Target, a MarR-type helix-turn-helix protein from Bacillota: MNNTLELLFSGQQFKKLYEKKCHQISEKYGLTKLEIEILLFLENNKQYDTAKDIVDLKFFAKSHVSKAITSLITKGYLHSNHDSMDRRCVHLKISDYAKPLLEEAKEMRKNLLMIIFKDISLEERKLMAIVAKKLSKNINEAIENEE

Starting antibody Fv: VH: DVQLQESGPSLVKPSQTLSLTCSVTGDSVTSGFWSWIRKFPGNRLEYMGYVIYKGKTGYNPSLKSRISITRDTSKNQYYLDLNSVTTEDTATYYCANLPRDYWGQGTLVTVSA VL: DIVLTQSPATLSVTPGNSVSLSCRASQSIYSFLHWYQQKSHESPRLLIKAASTRVSGIPSRFSGSGSGTDFTLSINSVETEDFGMYFCQQYKSLLPTFGGGTKLEIK

The two are predicted to dock like this:
């Protein structure tokens, strides 16, 4: 139906707007969008500090996450070390030196949310969050069934 | 490309305020990480402080009561003010963007009567 | 609060020989350490970032190693243009600090 198609087109428009806003930070700091997203994830979710956590909780492609982590280590924003109990598990640490970048990125996200939720009530936002979780669950189940 | 250039007096009297300007081209001072560093005659480097997004600052604790770093986004410049200088503040002063390894050429400031 | 101690303070070497410069941190800084070179009358120049990553354009005779508290800058077959000051800098904390420096001079 038309409302479903409009929702999908709004998602594409949001992605384009987000990428445009993120591009300024990307150029300023020499980081890709994915690299910025990984740093934001680790900053906001300190209990989750492995590449597996990033892949599992953000649903990024594993190969893209691995390349981005390597790039962030090379650029000096991350440090990795092996778990003392399981050498296959690698833990990640952000340098505090990334905080100016992360604060700028958080402010960009906040401003983006203010733009897109103009004239949208808190109750409408809560309902959108509920619907989004249900859609995400159905999509993920369909993907897993396709293998 | 990004260039930084220091300007200001080369001689300052004790007890006065040392004021320097860093002019930036090729990038905006509205965001990023903009620093002041100095090199003493004995070749020791000291990180003095920074100004970042929204004008937030951080200062070396040894200087915190005397130092102020500000910016003017319309001129694309940022500034160092160091109050109550003594001869021990004689140094070459650099402005820099350390993450991107951009440095000014440095300006020697001598503090003497 | 993070203190970086560089040793030796002065290192005399004959060109062609290899040297190692030490930087020790007062607490773990993981790999958040840079190495800078500063020659007379020049601005500092970044050589090694993140303890071991050589910056583009830096000769392969420079290498960095270490993590945690002990870090080493190695220069294989020192050349005459390598003489000058070498500084380590930590960036684990938001306010960076420099080590006291090592002067590399001709023997």
């Amino acid at each position: 139906m038309n409302n479903t198609l409009e929702l999908l087109f709004s998602g594409q428009q949001f992605k384009k707007l987000y990428e445009k806003k993120c591009h300024q930070i990307s150029e300023k700091y020499g980081l890709t969008k994915l690299e910025i997203e990984i740093l934001l994830f680790l900053e906001n979710n300190k209990q989750y500090d492995t590449a597996k956590d990033i892949v599992d909780l953000k649903f990024f492609a594993k190969s893209h996450v691995s390349k981005a982590i390597t790039s962030l280590i090379t650029k000096g924003y991350l440090h990795s070390n092996h778990d003392s109990m399981d050498r296959r598990c690698v833990h990640l640490k952000i340098s505090d030196y990334a905080k100016p970048l992360l604060e700028e990125a958080k402010e960009m996200r906040k401003n983006l949310l203010m733009i897109i939720f103009k004239d949208i009530s808190l109750e409408e936002r809560k309902l959108m969050a509920i619907v989004a979780k249900k859609l995400s669950k159905n999509i993920n189940e369909a993907i897993e069934n396709e293998e | 490309d990004v260039q930084l250039q220091e300007s200001g007096p080369s001689l300052v009297k004790p007890s006065q305020t040392l004021s320097l300007t860093c002019s930036v081209t090729g990038d905006s001072v509205t965001s990023g990480f903009w620093s002041w560093i100095r090199k003493f005659p004995g070749n020791r480097l000291e990180y003095m402080g920074y100004v970042i997004y929204k004008g937030k600052t951080g200062y070396n604790p040894s200087l915190k009561s005397r130092i102020s770093i500000t910016r003017d986004t319309s001129k694309n410049q940022y500034y160092l003010d160091l109050n109550s200088v003594t001869t021990e503040d004689t140094a070459t002063y650099y402005c820099a963007n350390l993450p991107r390894d951009y440095w000014g050429q440095g300006t020697l400031v001598t503090v003497s009567a | 609060d993070i203190v970086l101690t560089q040793s030796p303070a002065t290192l005399s070497v004959t060109p062609g020989n290899s040297v190692s410069l030490s930087c020790r941190a007062s607490q773990s800084i993981y790999s958040f350490l840079h190495w800078y070179q500063q020659k007379s009358h020049e601005s500092p120049r970044l050589l090694i970032k993140a303890a071991s990553t050589r910056v583009s354009g830096i000769p392969s005779r420079f290498s960095g190693s270490g993590s945690g508290t002990d870090f080493t800058l190695s220069i294989n077959s020192v050349e005459t243009e390598d003489f000058g000051m070498y500084f380590c800098q930590q960036y684990k904390s938001l306010l960076p600090t420099f080590g006291g420096g090592t002067k590399l001079e001709i023997k």

Residues are numbered sequentially along each chain. Those marked HC or LC belong to the antibody's heavy or light chain, and unmarked residues belong to the target. All structures and binding outcomes here come from computer prediction, and none has been measured.

The site is mostly helical. The heavy chain meets K28 and Y29 on one helix and P100, E103, E104 and E107 on another. The light chain covers T74 through H79 and K93 through D96, stretches that include strand and loop. Both chains reach Y97. Each mutant is compared with the template, the best design so far, which at first is the starting Fv.

The first mutant combines HC D27V with LC S31A. HC D27, in CDR-H1, lies against K28 and forms a salt bridge with it, while LC S31, in CDR-L1, touches H79 and hydrogen-bonds to it through both backbone and side chain. The pair is predicted to be severely damaging, and the model finds no reliable placement for the antibody. Valine cannot pair with a lysine's charge and alanine has no hydroxyl, so either change could be responsible.

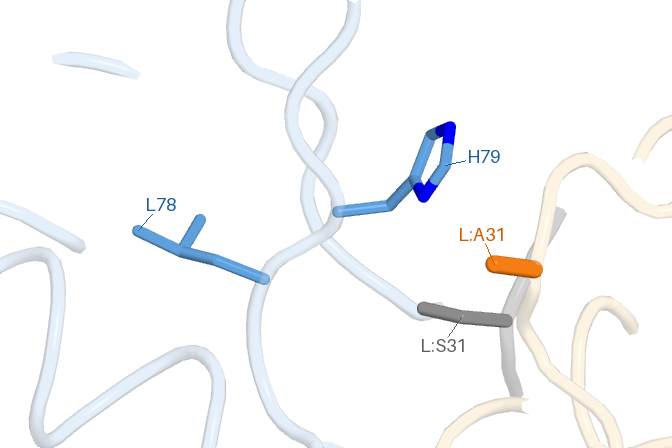
LC S31A beside L78 and H79, with the old side chain in gray, the new one in orange and target residues in blue. Dashes in these pictures mark polar contacts in a single prediction; the text follows the consensus of the predictions, so the two can differ.

HC S28G alters a CDR-H1 serine whose backbone hydrogen-bonds to K28. This change is predicted to impair binding greatly, leaving the arrangement of the complex uncertain. Glycine has the backbone atoms needed for that bond, but its extra flexibility may unsettle the loop that presents them.

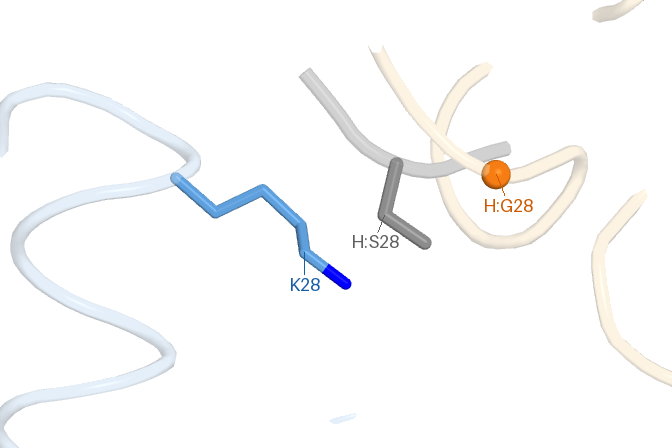
HC S28G shown with K28.

LC F32Y adds a hydroxyl to a CDR-L1 ring that rests among L78, H79, K93, I94 and S95. Small as the addition is, it is predicted to be highly damaging, and no dependable binding geometry emerges. A ring so closely surrounded may have neither room nor a hydrogen-bonding partner for a polar group at its tip.

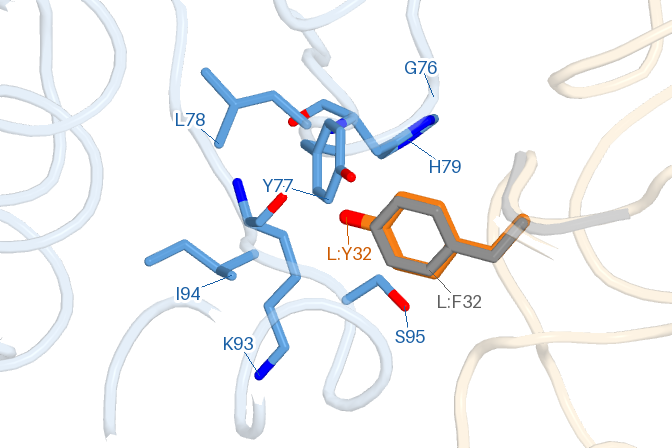
LC F32Y, laid onto the template's pose, with G76 through H79 and K93 through S95.

In CDR-H3, HC P99L replaces a proline that lies against Y97. The mutant is predicted to improve binding and becomes the template. Leucine keeps the contact with Y97 and also reaches Y29. Its longer nonpolar side chain probably fills the space between these tyrosines more fully than the compact proline ring does.

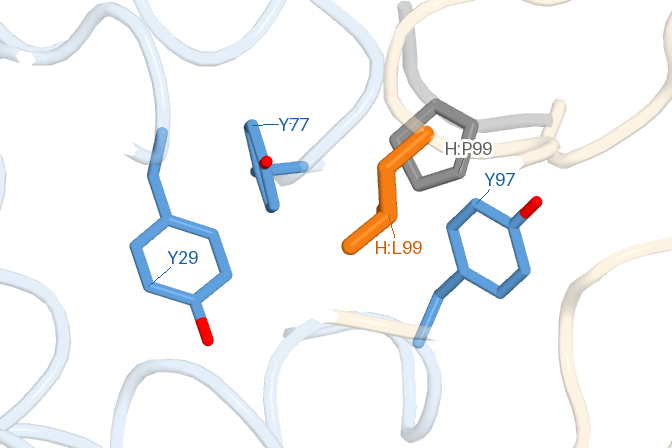
HC P99L with Y29, Y77 and Y97.

HC I52W enlarges a CDR-H2 side chain that sits on P100. This is predicted to impair binding, so isoleucine stays. The tryptophan still touches P100 and extends to K99 and E103, but a wider contact need not be a better one. The bulky ring may crowd these charged residues or shield them from water.

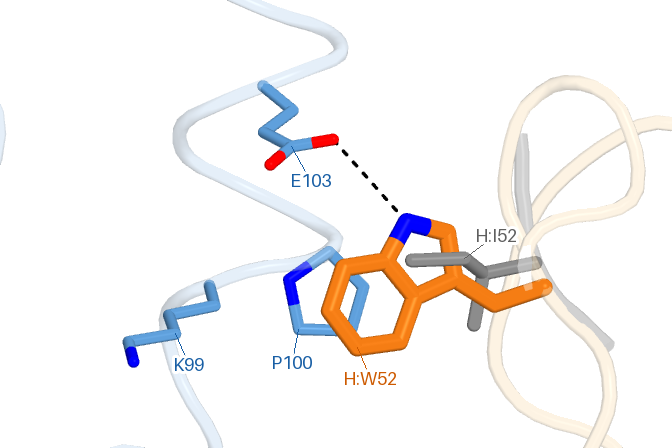
HC I52W with K99, P100 and E103.

The next mutant pairs HC L98I with LC Y30D. HC L98, in CDR-H3, only grazes Y97, whereas LC Y30, in CDR-L1, lies against H79 and K93. Together the changes are predicted to be very damaging, and the antibody has no well-defined position. Aspartate might seem a good partner for K93, but it gives up the tyrosine's broad packing surface. The branching of isoleucine close to the backbone could also disturb CDR-H3, and the two effects cannot be separated.

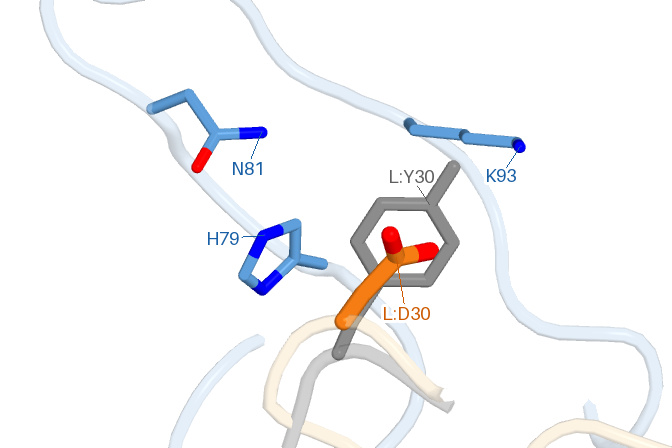
LC Y30D with H79, N81 and K93.

HC S28Q puts a longer polar side chain on the residue whose backbone bonds to K28. The change is predicted to be tolerated, with no clear gain, and is not kept. The backbone bond survives. Nearby, HC S31 gains a hydrogen bond to K28 and packing against K28 and E104, while HC D27 loses its packing on K28. The contrast with glycine suggests that having a side chain here matters more than its length.

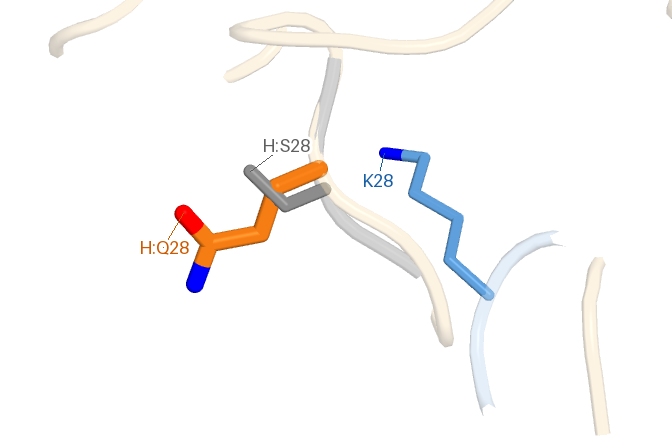
HC S28Q shown with K28.

HC G32D introduces a charged side chain at a CDR-H1 glycine whose backbone hydrogen-bonds to Y29. It is predicted to impair binding sharply, and the model cannot settle on a complex. The loop may approach the target too closely to admit a side chain, or it may need a backbone conformation that glycine adopts most easily.

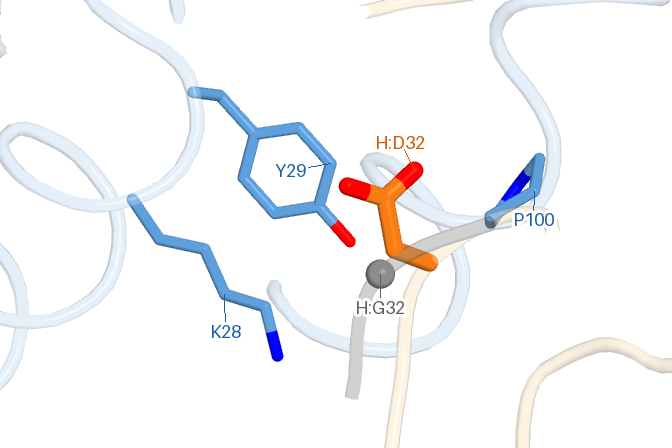
HC G32D with K28, Y29 and P100.

LC Y91S and LC S93N both fall in CDR-L3. LC Y91 hydrogen-bonds to the backbone of G76, packs against G76, S95 and Y97, and bonds to S95 through its own backbone. LC S93 makes only glancing contact with D96 and Y97. The combination is predicted to be advantageous, and both changes enter the template.

The new serine keeps the backbone bond to S95 and the contact with Y97 but gives up G76, which LC F32 now touches. The asparagine remains as peripheral as its predecessor. Removing the large ring may let the light chain settle more comfortably, although neither change is tested alone and the credit belongs to the pair.

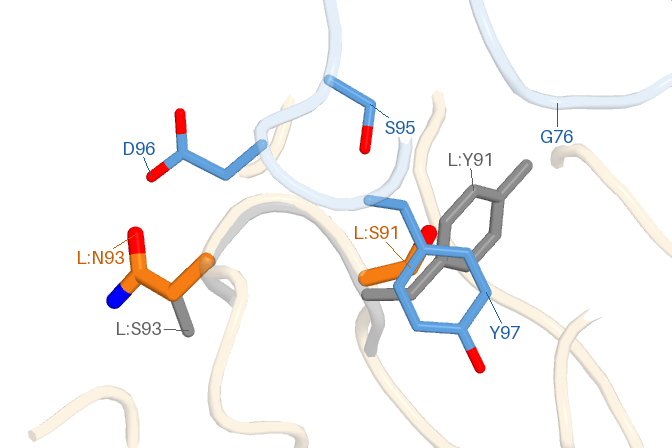
LC Y91S and LC S93N with G76, S95, D96 and Y97.

HC G32L and HC I52D replace the glycine bonded to Y29 and the isoleucine resting on P100. This mutant is predicted to be strongly damaging and yields no trustworthy pose. Leucine adds bulk where aspartate was already unfavorable, while the new aspartate brings a negative charge to nonpolar P100, close to E103. Either could account for the loss.

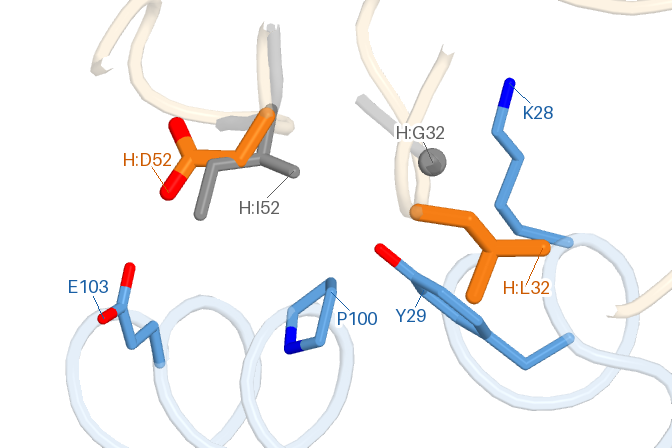
HC G32L and HC I52D, laid onto the template's pose, with K28, Y29, P100 and E103.

HC S28N tries a shorter amide at the serine that bonds to K28. Binding is predicted to be essentially unchanged, and the template keeps serine. Asparagine preserves the backbone hydrogen bond, as glutamine does, which fits a position that works chiefly through its main chain.

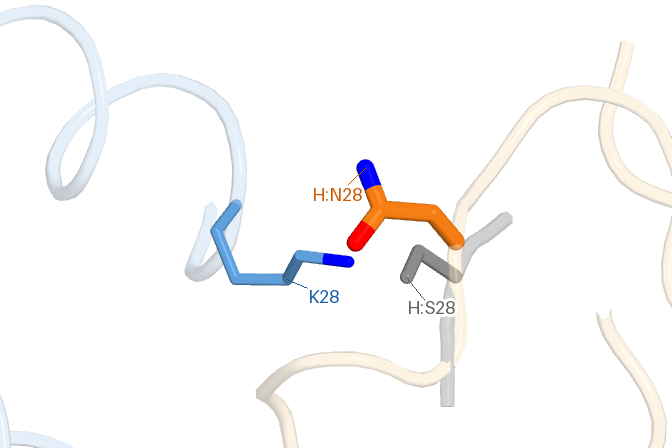
HC S28N shown with K28.

LC L95P changes a CDR-L3 leucine that has no consistent contact with the target. It is predicted to improve binding and is carried forward. Proline makes no steady contact either, but the interface shifts around it. LC H34 now packs against Y97, LC Q89 hydrogen-bonds to Y97, and the backbone of LC L94 bonds to D96. Meanwhile, HC F33 loses contact with Y97 and HC L99 with Y77. Because proline restricts the backbone, it probably acts indirectly, holding the loop in a shape that suits D96 and Y97.

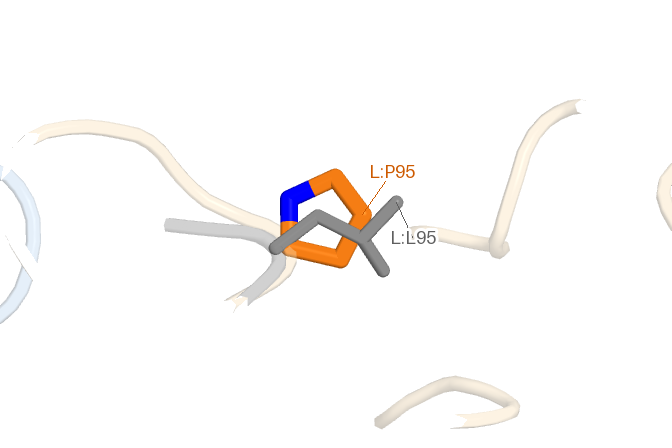
LC L95P, with no target residue close enough to be drawn.

LC K49Y alters a framework lysine that lies against K75. The substitution is predicted to be severely damaging, with no convincing placement of the antibody. Separating two positive charges might have been expected to help, and the contacts do not explain the result. A rigid ring may simply fit poorly where a flexible chain can bend aside.

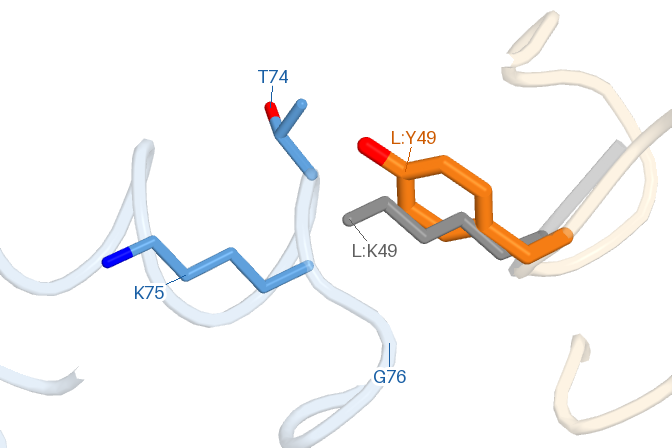
LC K49Y with T74, K75 and G76.

LC Q89E turns the CDR-L3 amide that hydrogen-bonds to Y97 into a carboxylate. It is predicted to be tolerated but offers no clear advantage, so glutamine remains. Glutamate retains the bond, plausibly because both side chains can accept a hydrogen bond from a tyrosine hydroxyl. LC S91 gains a backbone-to-backbone bond with D96, and HC D27 loses its packing on K28.

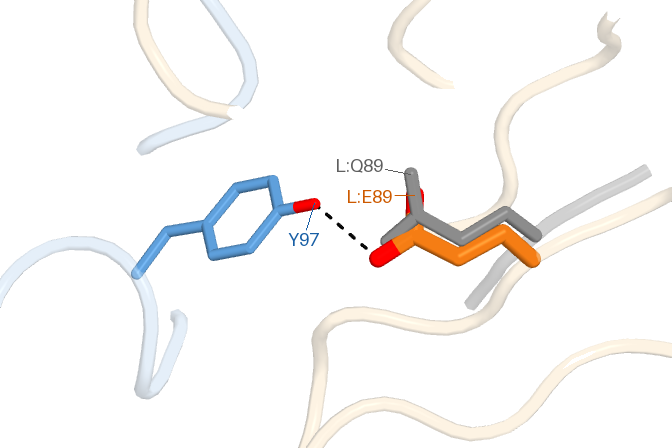
LC Q89E shown with Y97.

HC G32I and LC S91G add a side chain at one site and remove one at another. The HC glycine bonds to Y29, while the LC serine touches Y97 and bonds to S95 through its backbone. The mutant is predicted to impair binding greatly, and its pose is unresolved. Every mutant that replaces HC G32 fares badly, which casts suspicion on the isoleucine, but glycine could also loosen CDR-L3.

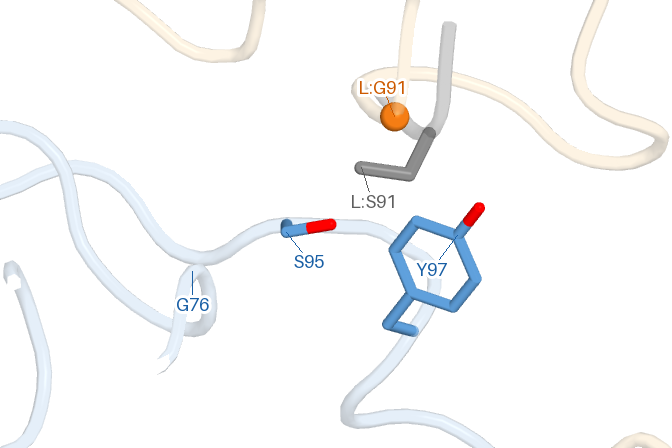
LC S91G with G76, S95 and Y97.

The best design carries HC P99L, LC Y91S, LC S93N and LC L95P. It is predicted to bind far better than the starting Fv, although confidence in its modelled interface is only moderate.

Final design: VH: DVQLQESGPSLVKPSQTLSLTCSVTGDSVTSGFWSWIRKFPGNRLEYMGYVIYKGKTGYNPSLKSRISITRDTSKNQYYLDLNSVTTEDTATYYCANLLRDYWGQGTLVTVSA VL: DIVLTQSPATLSVTPGNSVSLSCRASQSIYSFLHWYQQKSHESPRLLIKAASTRVSGIPSRFSGSGSGTDFTLSINSVETEDFGMYFCQQSKNLPPTFGGGTKLEIK

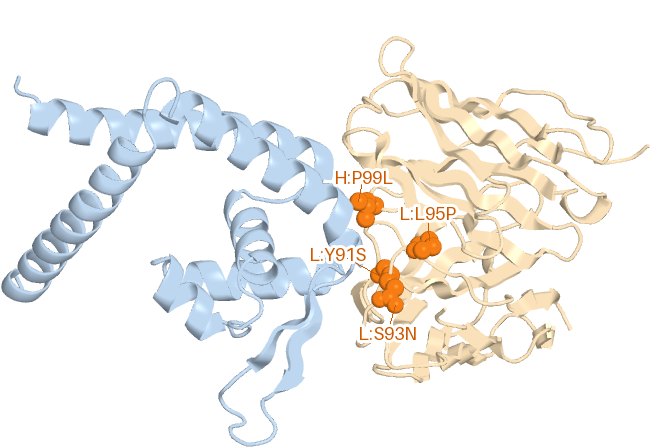
The final complex, with the target in pale blue, the antibody in pale orange and side chains that differ from the start as orange spheres.

For this target, the predictions favor a close fit around Y97. Leucine at HC 99 spans Y29 and Y97, glutamine or glutamate at LC 89 supplies a hydrogen bond, and proline at LC 95 appears to shape the neighboring loop. Serine at LC 91 is favored in combination with asparagine at LC 93. Elsewhere, they favor phenylalanine at LC 32, isoleucine over tryptophan at HC 52, glycine at HC 32 and a polar residue such as serine, asparagine or glutamine at HC 28.

The modelled interface also retains salt bridges from HC D27 to K28, HC K54 to E107 and HC K56 to E103, along with the contacts of LC Y30 and LC S31 with H79, though none of these residues is tested alone. The predictions argue against glycine at HC 28, added side chains at HC 32, and tyrosine at either LC 32 or LC 49.